# Nanobody edits against arabinose 5-phosphate isomerase KpsF

The nanobody covers a patch of bacterial arabinose 5-phosphate isomerase KpsF built from a loop with exposed backbone, one face of a helix and parts of nearby strands. The surface mixes hydrophobic side chains with charged ones. All the structures and binding effects described here are inferred by computation, and none has been measured.

Target sequence: MRLRDLMTRDLPSAAPDDTIGEAARKMVAGDVKALPVCAEGRLVGILTDWDVTRAVAASASPTTEPVARWMSEQPVAAPPDALLTDASELMAQYQIHHLPVVRDGMVEGMVHLDVDWNRLGEAGMPAPSFQSRI

Starting nanobody: DVQLVESGGGLVQPGGSLRLSCAASGDIFRILDNGWYRQAPGKQRELVATITSDGSTNYADSVKGRFTISRDNAKNTVYLQMNSLRPEDTAVYYCNALIRNSDGVRMLYWGQGTLVTVSS

In the starting model, the binder's CDR3 runs along the target loop, with binder R106 and L108 making main-chain hydrogen bonds to it. Binder D103 and V105 reach target strand residues R42 and L43. On the helical side, binder L98 meets target Y94, while the binder's framework R45 forms salt bridges with target D86 and E89. Each mutant is made from the best design so far, the incumbent, and compared with it.

1. D103N/L108R, a pair of CDR3 edits, gives a far poorer predicted binder. In the incumbent, D103 forms a salt bridge with target R42, while L108 rests against target L90 and hydrogen bonds to the backbone of target A77. The mutant cannot be placed reliably, so its contacts are unknown. Removing a charge partner and putting a charge beside a leucine could both be costly, but their effects cannot be separated here.

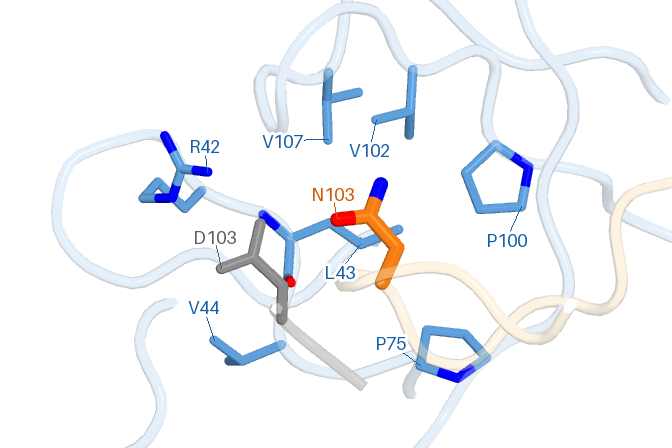
Binder edit D103N is overlaid on the earlier pose, with the old side chain gray, the new one orange and target residues, including R42, L43 and P75, blue. These views use one predicted model apiece and draw its polar contacts as dashes; the text follows the consensus of the predictions, so the two can differ.

2. L98R, at the start of CDR3, is predicted to impair binding severely. The leucine lies against the ring of target Y94, and with arginine there the model finds no trustworthy arrangement of the complex. A long, charged side chain probably sits badly on this largely nonpolar part of the helix.

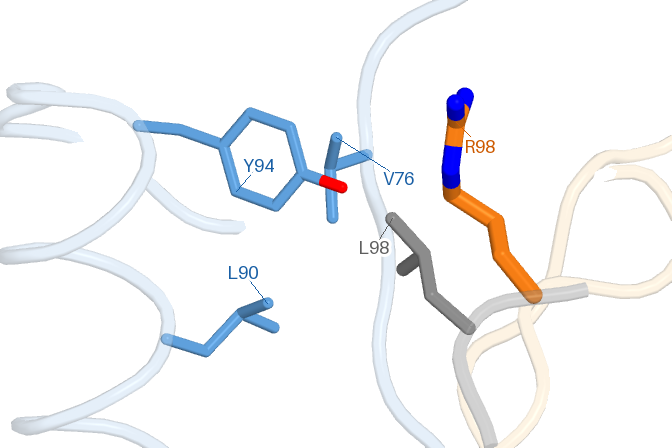
Binder edit L98R is shown with target V76, L90 and Y94.

3. The CDR3 mutant V105L is a poorer predicted binder. Valine contacts target L43, whereas the mutant's pose is too uncertain to read. Since leucine is also hydrophobic, the likely difficulty is its extra length or different shape.

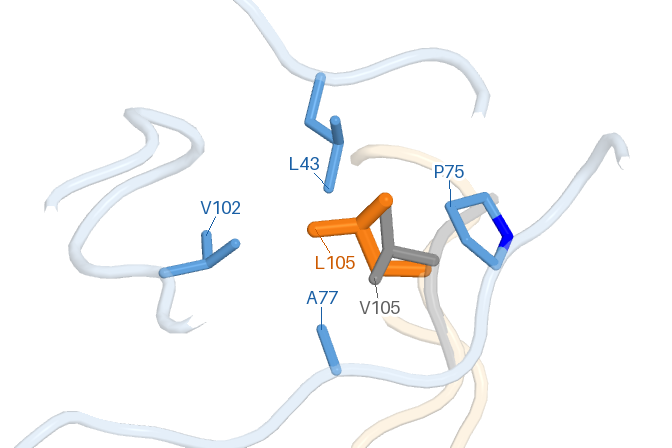
Binder edit V105L appears beside target L43, P75, A77 and V102.

4. R106M, in CDR3, leaves predicted binding about the same. Methionine gives up arginine's hydrogen bond to the backbone of target Q74, but keeps the main-chain bonds to target P75 and A77, still lies against target V76, and now reaches target Y94. Elsewhere, binder D1 gains a hydrogen bond to the backbone of target D104, and binder L108 loses its bond to target A77. The exchanges appear to balance, and the starting design remains the incumbent.

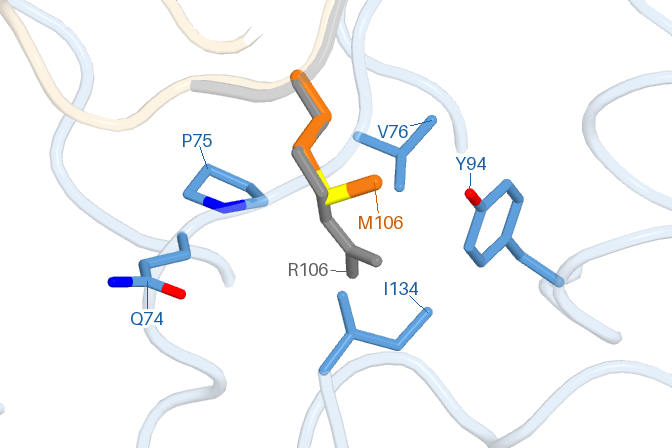
Target Q74, P75, V76 and Y94 are drawn around binder edit R106M.

5. R106G also makes little difference to predicted binding. Glycine loses the contacts with target Q74 and V76 while keeping both main-chain bonds to target P75 and A77. The pose shifts: binder R100 takes up target Q74, and binder M107, L108 and Y109 lose contacts with target V102, A77 and P79, respectively. That a whole side chain can go suggests that this position contributes mainly through its backbone. The edit is not carried forward.

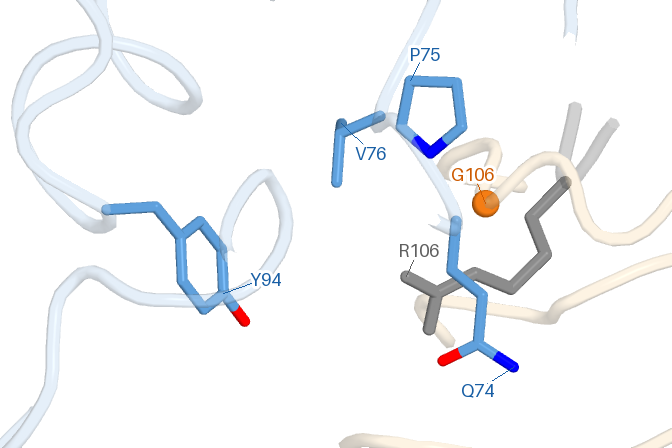
Binder edit R106G is seen with target Q74, P75, V76 and Y94.

6. D33K/S56I, in CDR1 and CDR2 respectively, is predicted to improve binding and becomes the incumbent. Binder D33 only grazes target Y94, and K33 is similarly marginal against target Q93. Neither serine nor isoleucine at binder position 56 holds a consistent contact, although binder D1 now settles against target R103. Reversing the charge at position 33 might suit the acidic target helix, but the contacts do little to explain the gain, and neither edit can be credited alone.

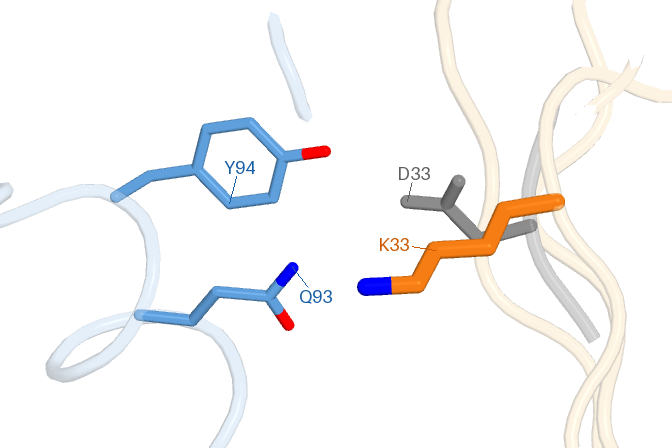
Binder edit D33K is shown near target Q93 and Y94.

7. With R106V, the nanobody is a poorer predicted binder. Valine retains the main-chain bonds to target P75 and A77 and the contact with target V76, but drops the hydrogen bond to target Q74. Binder R100 gains packing against that glutamine, while binder D1 loses contacts with target R103 and D104, and binder L108 parts from target L90. Methionine and glycine give up the same Q74 bond without penalty in the starting design, so that loss is an unlikely explanation. Valine's branching next to the backbone may instead alter how CDR3 sits.

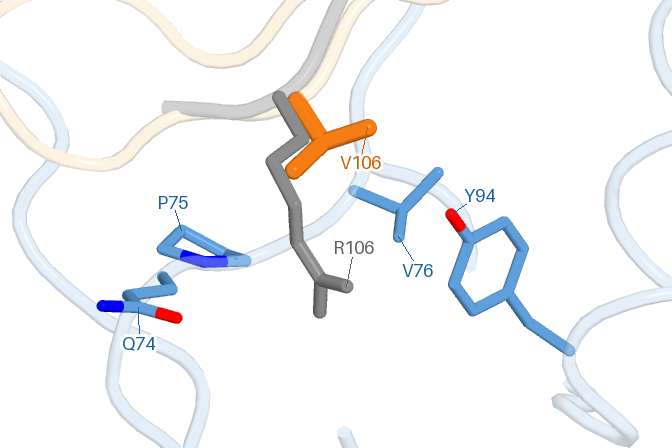
Binder edit R106V is drawn alongside target Q74, P75, V76 and Y94.

8. The CDR3 double edit R100F/R106D is predicted to impair binding greatly. Both arginines hydrogen bond to target Q74 in the incumbent, R106 to its backbone, and the mutant has no dependable pose. The edits remove two hydrogen bond donors and may bring a carboxylate close to backbone carbonyls of the target loop. Either edit, or the combination, could be responsible.

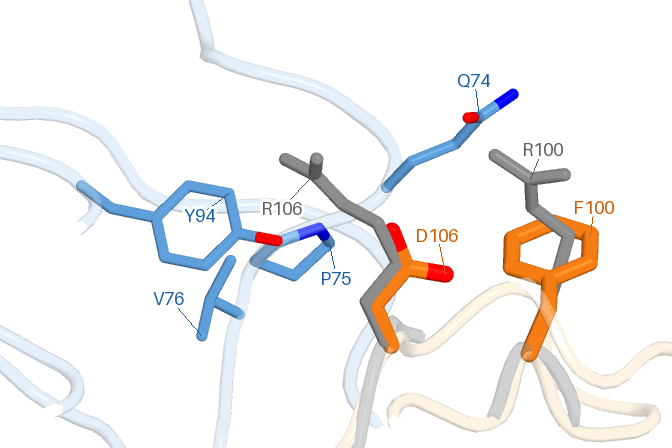
Binder edits R100F/R106D are overlaid on the earlier pose with target Q74, P75, V76 and Y94.

9. Y109F, at the end of CDR3, yields a better predicted binder and is carried forward. Both rings lie against target P79, a familiar pairing of aromatic and proline. The hydroxyl seems dispensable, and a less polar ring may be easier to bury there. The contacts themselves do not account for the gain, since the other changes are losses: binder D1 leaves target R103, and binder M107 leaves target V102.

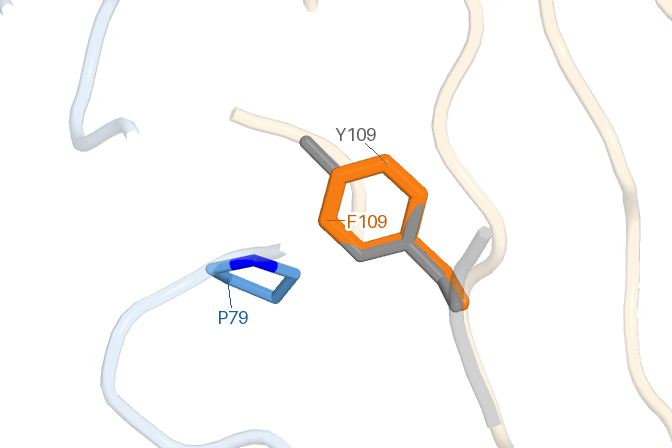
Binder edit Y109F is shown with target P79.

10. S102H/L108I, both in CDR3, makes a much poorer predicted binder. In the incumbent, S102 has no persistent partner on the target, while L108 touches target L90. No reliable complex emerges for the mutant, and this pair alone cannot tell us whether the larger histidine or the reshaped aliphatic side chain is at fault.

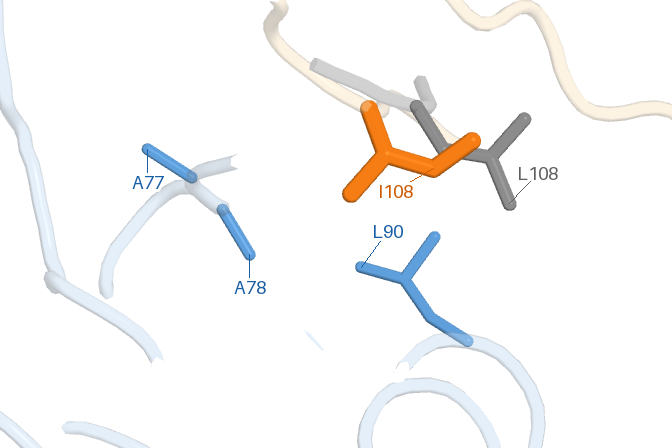
Binder edit L108I appears with target A77, A78 and L90.

11. A large impairment of binding is predicted for M107W, in CDR3. The methionine lies across target A77, A78 and P79, where its flexible chain can follow the contour of the loop. The mutant cannot be positioned with confidence, plausibly because a rigid indole is too bulky to let the two backbones stay together.

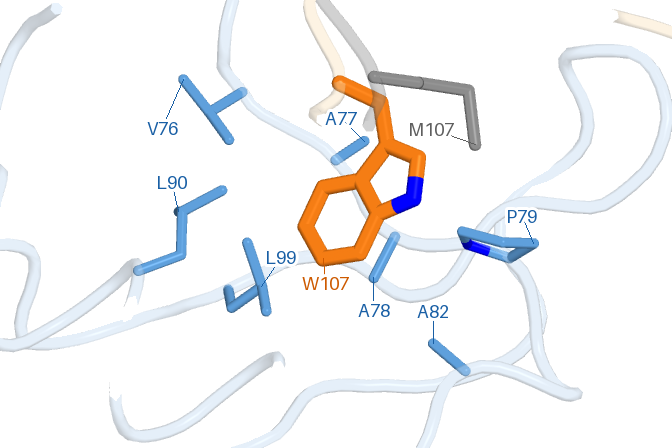
Binder edit M107W is drawn among target residues including V76, A77, A78, P79 and L90.

12. L108I on its own is a far poorer predicted binder, so this edit could suffice to explain the result for S102H/L108I. Locally the model looks well packed: isoleucine keeps target L90, adds target V76 and A78, and makes a main-chain bond to target A77. Binder R45 and M107 also gain contacts with target E89 and V102. Against that, binder D1 loses its hydrogen bonds with target D104, and binder V105 comes away from target P75. Branching beside the backbone may strain the fit, though the contacts do not explain so large a drop.

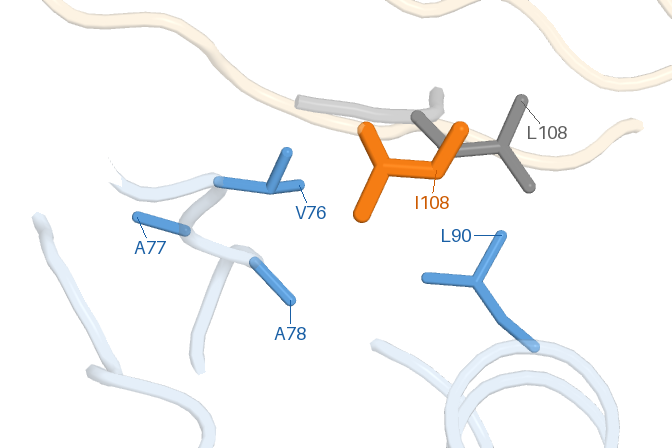
Target V76, A77, A78 and L90 are shown around binder edit L108I.

13. L98V is predicted to impair binding. By this stage the incumbent's leucine only brushes target Y94, and valine does the same, while binder R106 gains a contact with that tyrosine. With so little change in contacts, the reason is uncertain, but a shorter side chain may leave more unfilled space beside the helix.

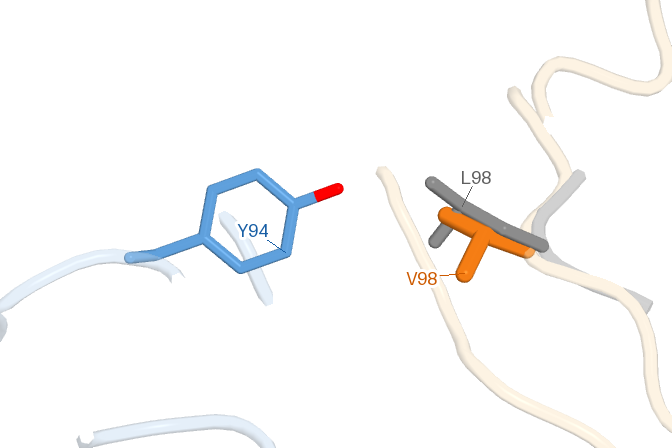
Binder edit L98V is shown beside target Y94.

14. L98F is a better predicted binder and takes over as the incumbent. Phenylalanine turns the glancing contact with target Y94 into real packing, although binder L108 loses its contact with target L90. Taken with the arginine and valine mutants, this suggests that the site prefers a large, uncharged side chain able to reach the tyrosine ring.

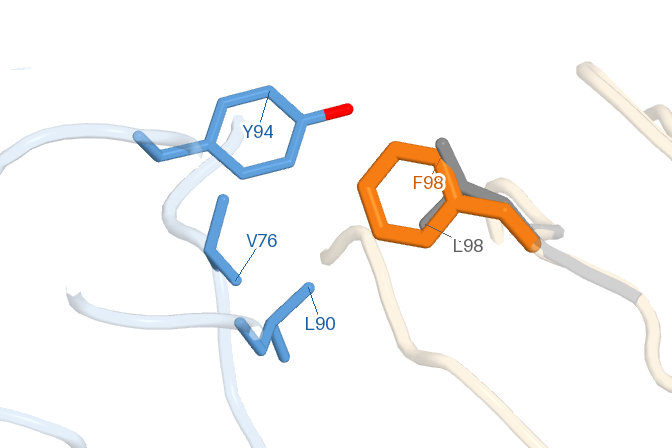
Binder edit L98F is seen with target V76, L90 and Y94.

15. V105L, now made in the updated incumbent, is again predicted to impair binding. Leucine keeps valine's contacts with target L43 and P75 and adds target V102, and binder L108 regains target L90. However, binder D103 no longer packs against target R42, and binder D1 loses its hydrogen bonds with target D104. The longer side chain seems to gain its extra contact by displacing other parts of the binder, which would also fit its earlier result.

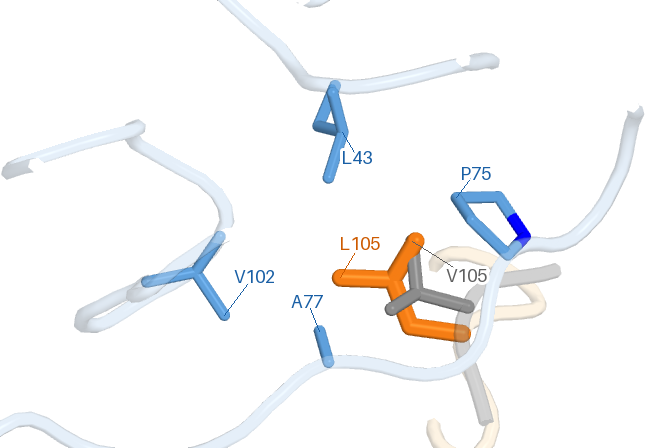
Binder edit V105L is drawn with target L43, P75, A77 and V102.

The best design overall carries D33K/S56I/L98F/Y109F. It is a far better predicted binder than the starting nanobody, and its interface is modelled with confidence.

Final nanobody: DVQLVESGGGLVQPGGSLRLSCAASGDIFRILKNGWYRQAPGKQRELVATITSDGITNYADSVKGRFTISRDNAKNTVYLQMNSLRPEDTAVYYCNAFIRNSDGVRMLFWGQGTLVTVSS

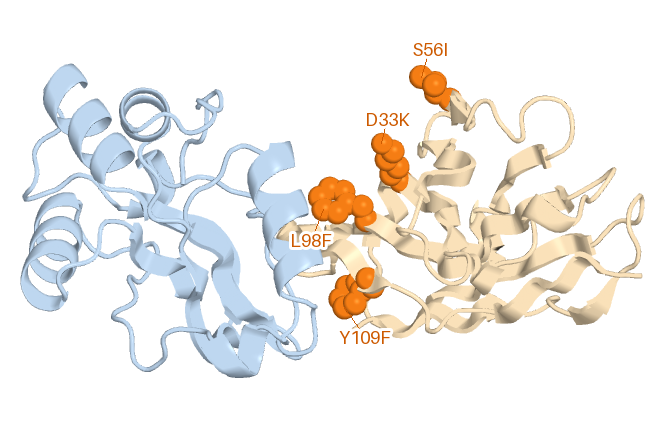
The whole final complex is shown with the target pale blue, the binder pale orange and the side chains that differ from the start as orange spheres.

For this target, the predictions favor a CDR3 that pairs its backbone with target P75 and A77 through binder position 106. Arginine, methionine and glycine fare about equally there, while valine is disfavored. Around that pairing, the preferred hydrophobic shapes are specific: valine over leucine at binder position 105, methionine over tryptophan at 107, and leucine over isoleucine at 108. Phenylalanine is favored at binder position 98, against target Y94, and at 109, against target P79.

Polar contacts complete the modelled interface, with binder R100 meeting target Q74 and binder D103 pairing with target R42. Both are edited only in combination, so keeping them is prudent but their individual worth is unknown. Binder framework residues R45 and W110 engage target D86, and binder D1 meets target R103 and D104, though none of the three is tested. D33K/S56I is favored as a pair. The predictions argue against arginine or a short side chain at binder position 98, extra bulk at 105 or 107, and branching next to the backbone at 106 or 108, even when the new side chain touches more of the target.